Researcher: The target is a DJ-1 family protein from unclassified Ignavibacteriota, possibly a single domain of it.

Target sequence: MEKSVLVPIAHGSEELETVTIIDLLRRADIKVTVAGENDMVTFSRGVRIIPDILLSEVPEYENFGAIVLPGGGQGVDNFLEDDHLLEIVKYNIRKNNLICAICAAPLFLTHHKLIDESVMITSFPDMGEELNHKNYSEDDVVVSGNFITSRGPGTAINFTLKIIETMTDMKTVRRVAKEMCYKY

Starting minibinder: RRLSEEEFRAQVADILSRARARVAKAQADLVASGGSPEGVERFEDRSETIASIAKFLLTRTLKAYLQ

Predicted structure:
């Protein structure tokens, strides 16, 4: 499994989830590319971040060990409308790479029909109508094949530690948890 | 919170404007491909996606206006 991760961001992405994902993955010595819709992204609560690269500059055929979609209702709406992101995600699914989505972001997987009913997911609570996906768990972090999903800002640490576990090992997970003073 | 008529009209116009822009790009990409089989397949897939997302966003906006 390649130890590189794409983290897309868009206006209205959830900053607590996004920063947690980036911070923890980098502590695990995983290469993280933060790819923005624009050269500065305003998050759902006003945090502004300069991405590493524009998402439009990522080749559609680029392999990542994982693609990690942060939540945020408006951010996910922007992801849904990003045709380039869709092609990148489709390519990485075909390569059996890890696809991770937290909070509202599982909507990207269900609405674009990137998963079928054999895949179990979770999401932000009360999204059942919009997801229209029956194989659903309320667990904080759900692993199903090459898909990892989680619920929201309060589950972002456990979500990211599961990604680290999957991409590396439990020794790395324990080291990262210790570094951040997190009881794991 | 229920949308006002003004907010509803603005949101619908914005959704449709973005959908038109995405169609224009998909058409340009098809032309650039010279109408190759790969380019045609990509255009067809993109068209379905644009329609699906626009319908989703319009439906959500309509529910917010009517509640």
């Amino acid at each position: 499994m390649e130890k590189s991760v794409l983290v897309p961001i868009a206006h209205g992405s959830e900053e607590l989830e996004t920063v947690t994902i980036i911070d923890l993955l980098r502590r695990a010595d995983i290469k993280v590319t933060v790819a923005g819709e624009n050269d500065m992204v305003t998050f759902s609560r006003g945090v502004r971040i300069i991405p590493d690269i524009l998402l439009s500059e990522v080749p559609e055929y680029e392999n990542f060990g994982a693609i990690v979609l942060p939540g945020g209702g408006q951010g996910v709406d922007n992801f849904l409308e990003d045709d380039h992101l869709l092609e990148i995600v489709k390519y990485n699914i075909r390569k059996n790479n890890l696809i991770c989505a937290i909070c509202a972001a599982p909507l990207f997987l269900t609405h674009h029909k990137l998963i079928d009913e054999s895949v179990m997911i979770t999401s932000f609570p009360d999204m059942g109508e919009e997801l229209n996906h029956k194989n659903y768990s309320e667990d904080d972090v759900v692993v199903s094949g090459n898909f990892i999903t989680s619920r929201g800002p309060g589950t972002a640490i456990n979500f990211t530690l599961k990604i680290i576990e999957t991409m590396t090992d439990m020794k790395t997970v324990r080291r990262v948890a210790k570094e951040m003073c997190y009881k794991y | 919170r229920r949308l006002s008529e003004e907010e509803f009209r603005a949101q619908v116009a914005d959704i449709l404007s973005r959908a038109r822009a995405r169609v224009a790009k998909a058409q340009a990409d098809l032309v650039a491909s010279g109408g190759s089989p790969e380019g045609v397949e990509r255009f067809e897939d993109r068209s379905e996606t644009i329609a699906s997302i626009a319908k989703f966003l319009l439906t959500r906006t309509l529910k917010a206006y009517l509640q």

Modeller: Every structure here is computed, and every verdict on binding is a prediction from the modelled interface, not a measurement.

Researcher: What does Asp45→Arg do in the binder's second helix?

Modeller: It ranks far lower than the starting design, which remains the parent. Asp45 forms a salt bridge with the target's Lys90, despite lying near the target's like-charged Glu87. Arginine probably turns that attraction into repulsion, and the variant has no reliable placement on the target.

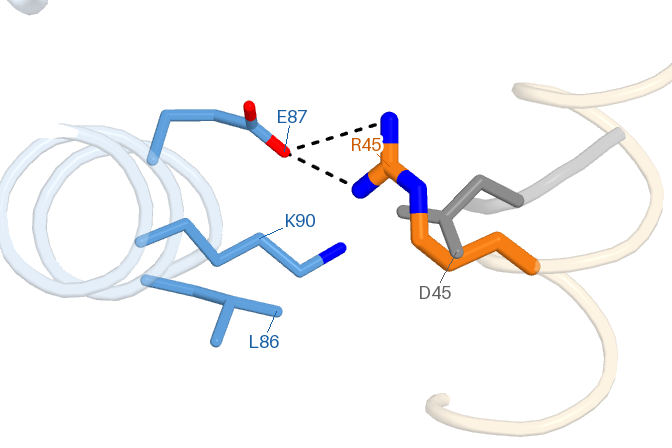
Asp45→Arg near the target's Leu86, Glu87 and Lys90, with the old side chain gray, the new one orange and target residues blue. Only one of the repeated predictions is pictured each time, with dashes for its possible hydrogen bonds; the text follows the consensus of the predictions, so the two can differ.

Researcher: And Leu57→Asn, farther along that helix?

Modeller: Far lower as well. Leu57 rests against the target's Glu81, and with asparagine the binder's position becomes uncertain. A short polar side chain may be unable to cover that glutamate.

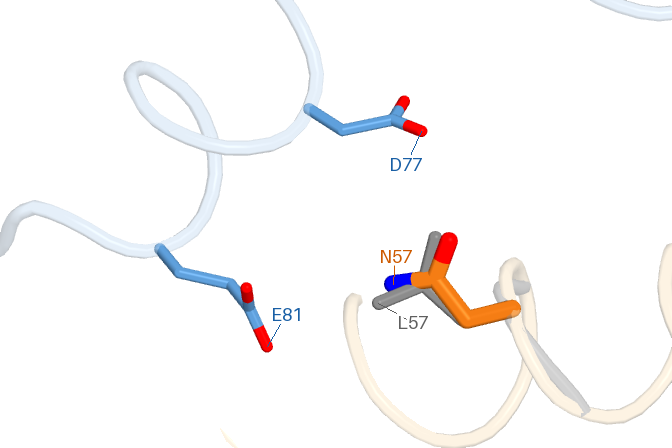
Leu57→Asn, laid onto the earlier design's pose, beside the target's Asp77 and Glu81.

Researcher: How about Ser47→Leu together with Leu57→Lys, both in the second helix?

Modeller: The pair ranks higher and becomes the parent. Lys57 still lies against the target's Glu81, now with a salt bridge, and also leans on the target's Asp77, hydrogen bonding to its backbone. Position 47 has no lasting target contact before or after. Lysine looks suited to this acidic patch, but the trial cannot divide the credit.

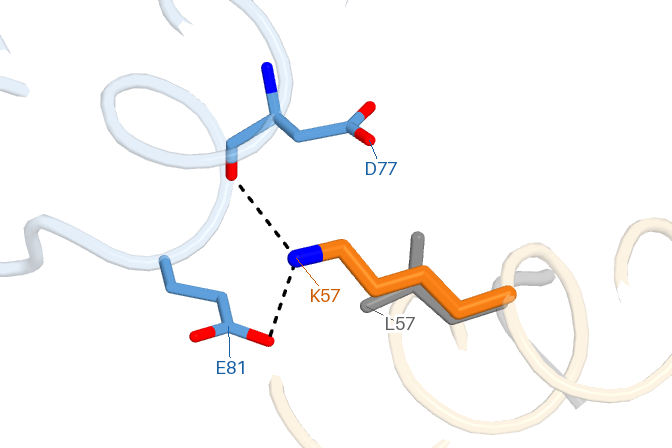
Leu57→Lys with the target's Asp77 and Glu81.

Researcher: In the binder's first helix, what comes of Arg18→Tyr?

Modeller: The design ranks far lower. Arg18 makes a salt bridge with the target's Glu81, which neutral tyrosine cannot replace, and no dependable bound arrangement emerges. That charge pair may help anchor the first helix.

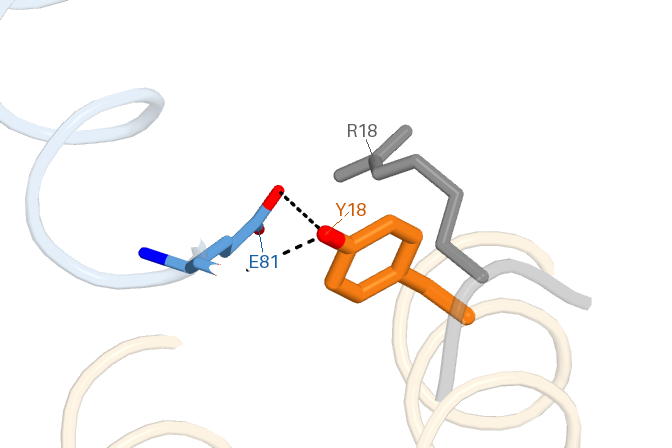
Arg18→Tyr beside the target's Glu81.

Researcher: What about Asp29→Glu, in the same helix?

Modeller: It ranks higher and is carried forward. Neither residue stays in touch with the target, so the contacts don't explain the gain. Glutamate generally favors helices more than aspartate does, which might help the binder hold its shape.

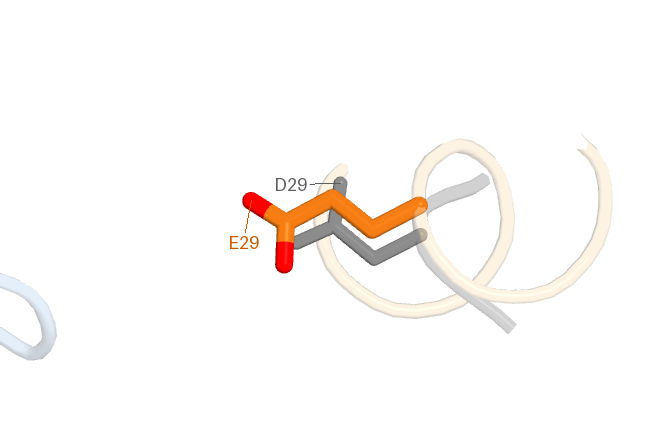
Asp29→Glu, with no target residue close enough to be drawn.

Researcher: Back in the second helix, how does Ile53→Thr fare?

Modeller: Far higher, making this the new parent. Ile53 sits against the target's Leu80 and His112. Thr53 keeps the Leu80 contact and hydrogen bonds to the target's His111 through both backbone and side chain. With a methyl group and a hydroxyl, threonine seems to suit a spot that is partly greasy and partly polar.

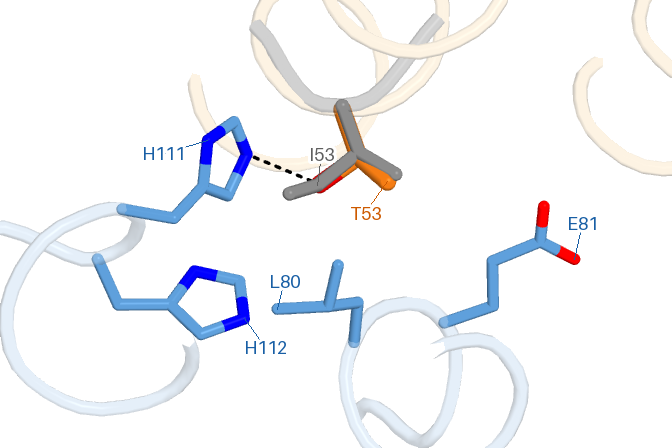
Ile53→Thr among the target's Leu80, Glu81, His111 and His112.

Researcher: And Arg42→Ala, earlier in that helix?

Modeller: That ranks lower. Arg42 forms a salt bridge with Glu60 in a target loop, beyond alanine's reach. The binder's Asp45 and Arg46 also lose their bridges to the target's Lys90 and Glu87, respectively, suggesting that Arg42 steadies this whole end of the interface.

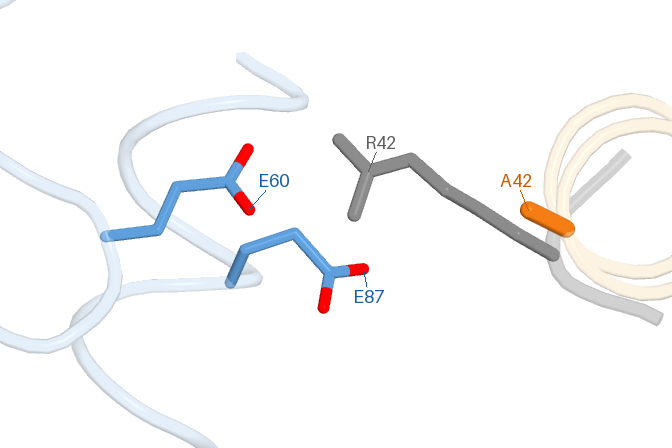
Arg42→Ala with the target's Glu60 and Glu87.

Researcher: What happens with Ser52→Glu in the second helix?

Modeller: The ranking is about level, so the parent keeps serine. Ser52 only grazes the target's His111, and glutamate just brushes the target's His111 and Lys113. No salt bridge forms, and the position appears peripheral in this parent.

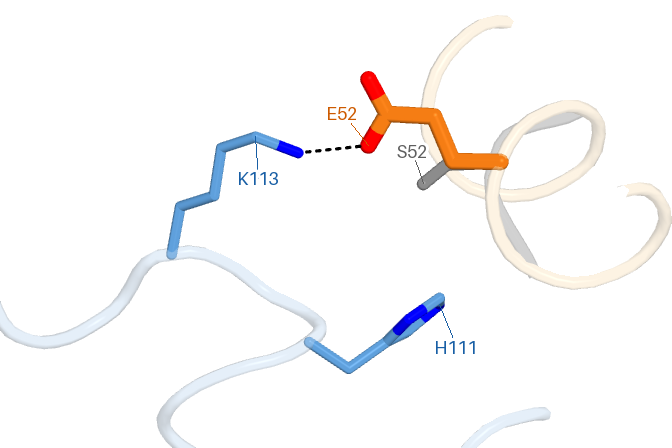
Ser52→Glu near the target's His111 and Lys113.

Researcher: How does Arg22→Lys do in the first helix?

Modeller: It ranks lower. Arg22 lies against the target's Glu81, hydrogen bonds to its backbone and forms a salt bridge with the target's Asp83. Lysine keeps all that and adds a bridge to Glu81. However, the binder's Arg18 loses its hold on Glu81, and its Lys57 stops leaning on the target's Asp77. Keeping the charge seems insufficient when neighboring contacts are disturbed.

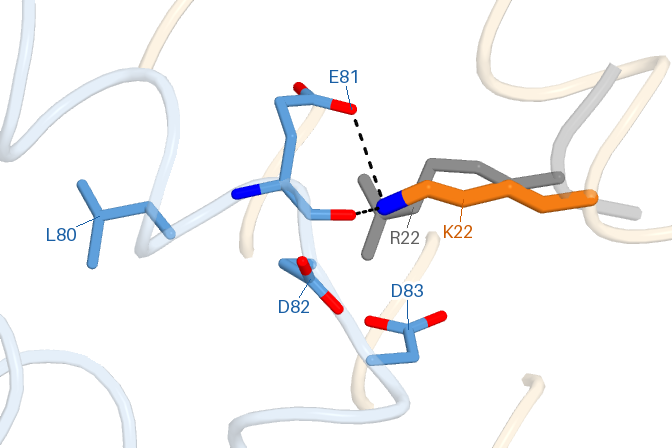
Arg22→Lys with the target's Leu80, Glu81, Asp82 and Asp83.

Researcher: What of Asp45→His combined with Arg60→Asn, both in the second helix?

Modeller: Together they rank lower. His45 gives up the salt bridge to the target's Lys90 and finds no stable replacement. Arg60 bridges to the target's Asp77 and Glu130, whereas asparagine only skims Glu130. Either loss, or both, could be responsible.

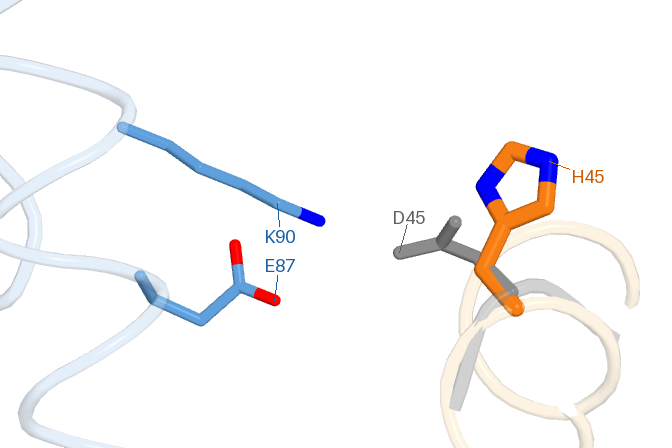
Asp45→His near the target's Glu87 and Lys90.

Researcher: Returning to binder position 53, what about Thr53→Tyr?

Modeller: Tyrosine ranks lower. It contacts the target's Leu80 and Glu81 and hydrogen bonds to the backbone of the target's Asp77, but threonine's bonds to His111 disappear. The binder's Phe56 also leaves Leu80, and its Lys57 trades close contact with Asp77 for a salt bridge. The ring may be too bulky here, and like isoleucine it misses the His111 bonds.

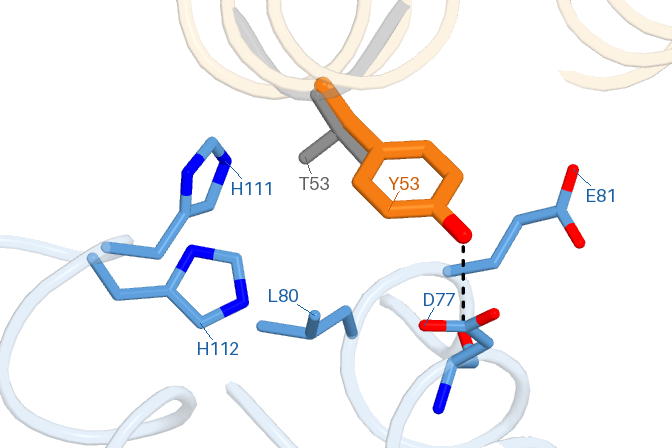
Thr53→Tyr among the target's Asp77, Leu80, Glu81, His111 and His112.

Researcher: And Lys57→Leu, restoring the binder's original residue?

Modeller: The rank hardly moves, and lysine stays. Leucine still rests on the target's Glu81 but loses the salt bridge and the Asp77 contacts. Meanwhile the binder's Arg22 gains a bridge to Glu81, perhaps compensating. Lysine's charge is therefore dispensable in this parent, which cautions against crediting it alone for the earlier paired gain.

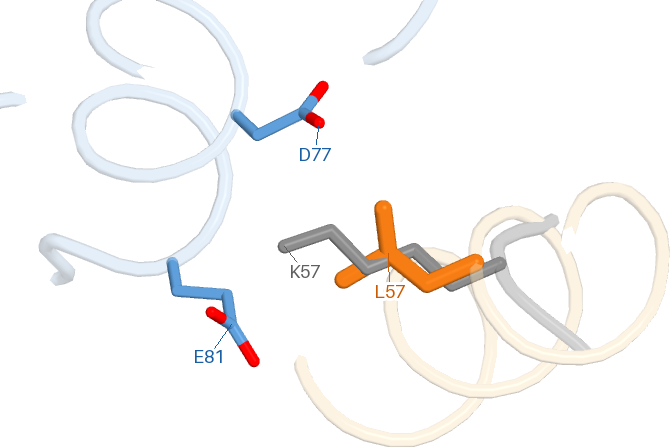
Lys57→Leu with the target's Asp77 and Glu81.

Researcher: Where does the binder's Arg42→Tyr land?

Modeller: Lower than the parent. Arginine's salt bridge to the target's Glu60 gives way to glancing contact with the target's Glu60 and Glu87. Since alanine also ranks lower, positive charge probably matters more here than size alone.

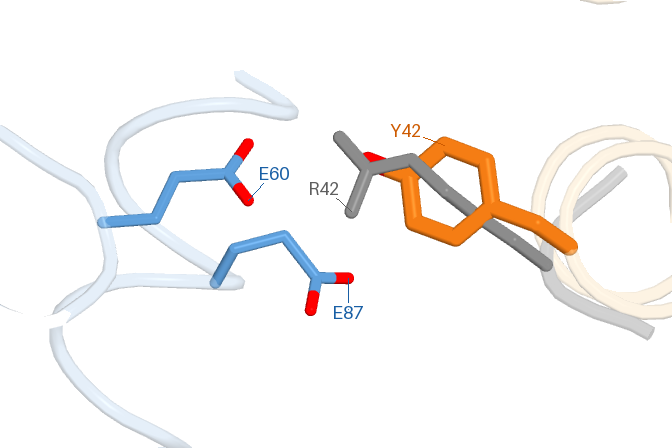
Arg42→Tyr near the target's Glu60 and Glu87.

Researcher: What does Arg18→Tyr do in the current parent?

Modeller: Once again it ranks far lower. This time tyrosine sits against the target's Glu81, as arginine does, but without the salt bridge. Touching that glutamate apparently cannot substitute for pairing with its charge.

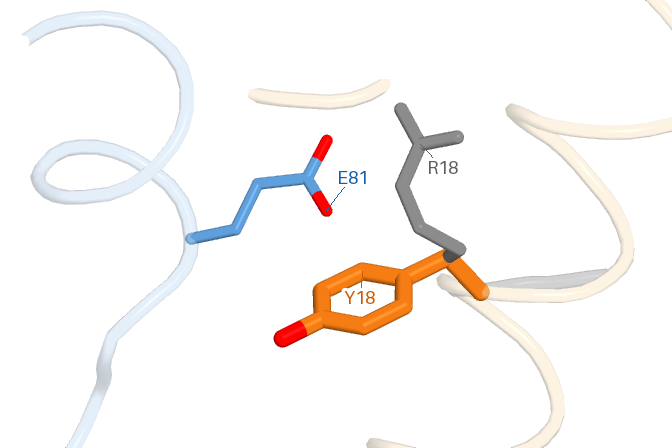
Arg18→Tyr with the target's Glu81.

Researcher: And Arg22→Tyr, a helical turn away?

Modeller: This variant ranks far lower, with no trustworthy placement on the target. Tyrosine cannot reproduce the salt bridge to the target's Asp83, and its ring may fit poorly where arginine meets the backbone of the target's Glu81. Lysine, which keeps both interactions, costs less.

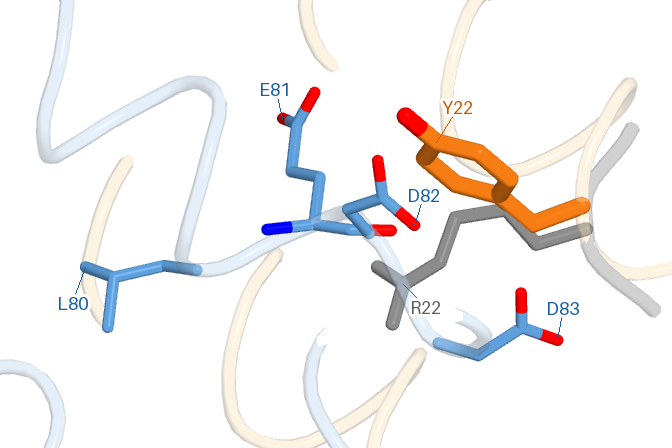
Arg22→Tyr beside the target's Leu80, Glu81, Asp82 and Asp83.

Researcher: How does the binder respond to Lys57→Arg?

Modeller: It ranks lower. Arginine keeps the contacts with the target's Asp77 and Glu81, salt bridge included, but not the hydrogen bond to Asp77's backbone. Leucine lacks that bond too without penalty, so the cause may lie elsewhere. The binder's Thr53 loses a hydrogen bond to the target's His111 while its Ser52 gains one, hinting that the broader side chain shifts the helix.

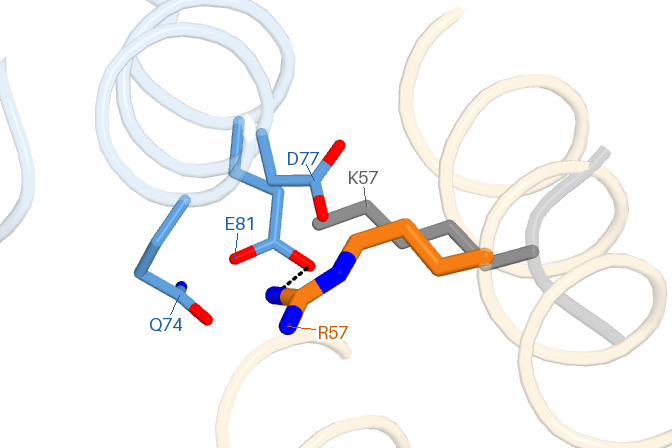
Lys57→Arg with the target's Gln74, Asp77 and Glu81.

Researcher: What about Arg18→Gln with Arg42→Asn, one swap in each helix?

Modeller: The combination ranks far lower. Gln18 scarcely reaches the target's Glu81, and Asn42 loses the target's Glu60. The binder's Asp45 also parts from the target's Lys90, although its Arg22 gains a bridge to Glu81. Neither swap is isolated, but the result fits the other losses of arginine at these positions.

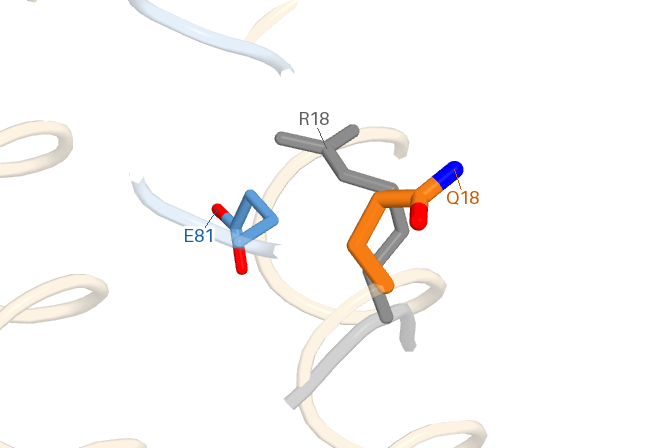
Arg18→Gln beside the target's Glu81.

Researcher: And Lys63→His, late in the second helix?

Modeller: It ranks about the same, leaving the parent unchanged. Lys63 forms a salt bridge with the target's Glu129, while histidine makes no persistent contact. That outlying bridge seems to contribute little.

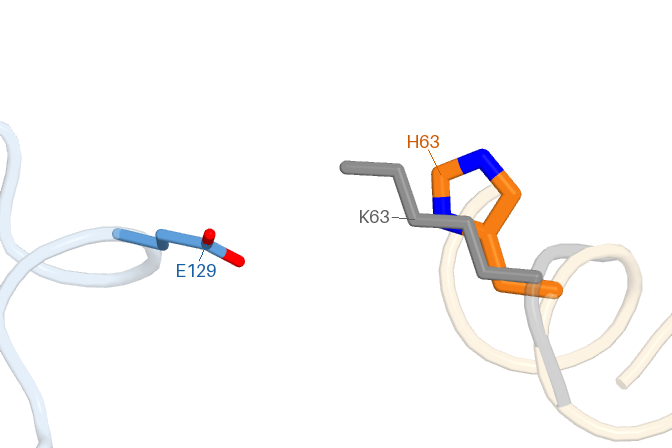
Lys63→His near the target's Glu129.

Researcher: Which design is best overall?

Modeller: The one carrying Asp29→Glu, Ser47→Leu, Ile53→Thr and Leu57→Lys. It ranks far higher than the start, and its interface is predicted with confidence.

Its sequence is: RRLSEEEFRAQVADILSRARARVAKAQAELVASGGSPEGVERFEDRLETIASTAKFKLTRTLKAYLQ

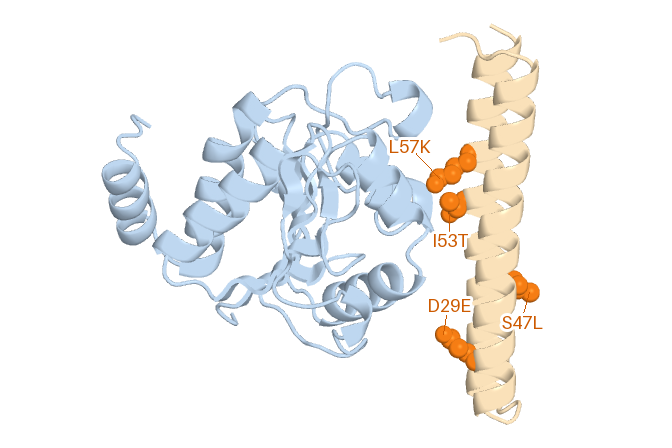
The whole final complex, with the target pale blue, the binder pale orange and side chains that differ from the start as orange spheres.

Researcher: So what does this target want from a binder?

Modeller: The predictions favor positive side chains along its acidic surface, especially binder arginines at 18, 22 and 42, facing the target's Glu81, Asp83 and Glu60. Binder position 53 does best with small, polar threonine, which touches the target's Leu80 and bonds to His111. Position 57 accepts lysine or leucine against the target's Glu81, and aspartate at 45 complements the target's Lys90.

The binder's Arg46 and Arg60 add salt bridges, and its Phe56 covers the target's Leu80, Leu107 and His111, though none is tested alone. Away from the interface, the predictions favor keeping the binder's Glu29, with Leu47 retained as part of its pair. Binder positions 52 and 63 tolerate the swaps tried.

They argue against neutral replacements for the arginines at 18, 22 and 42, lysine at 22, arginine at 45, tyrosine at 53, and asparagine or arginine at 57.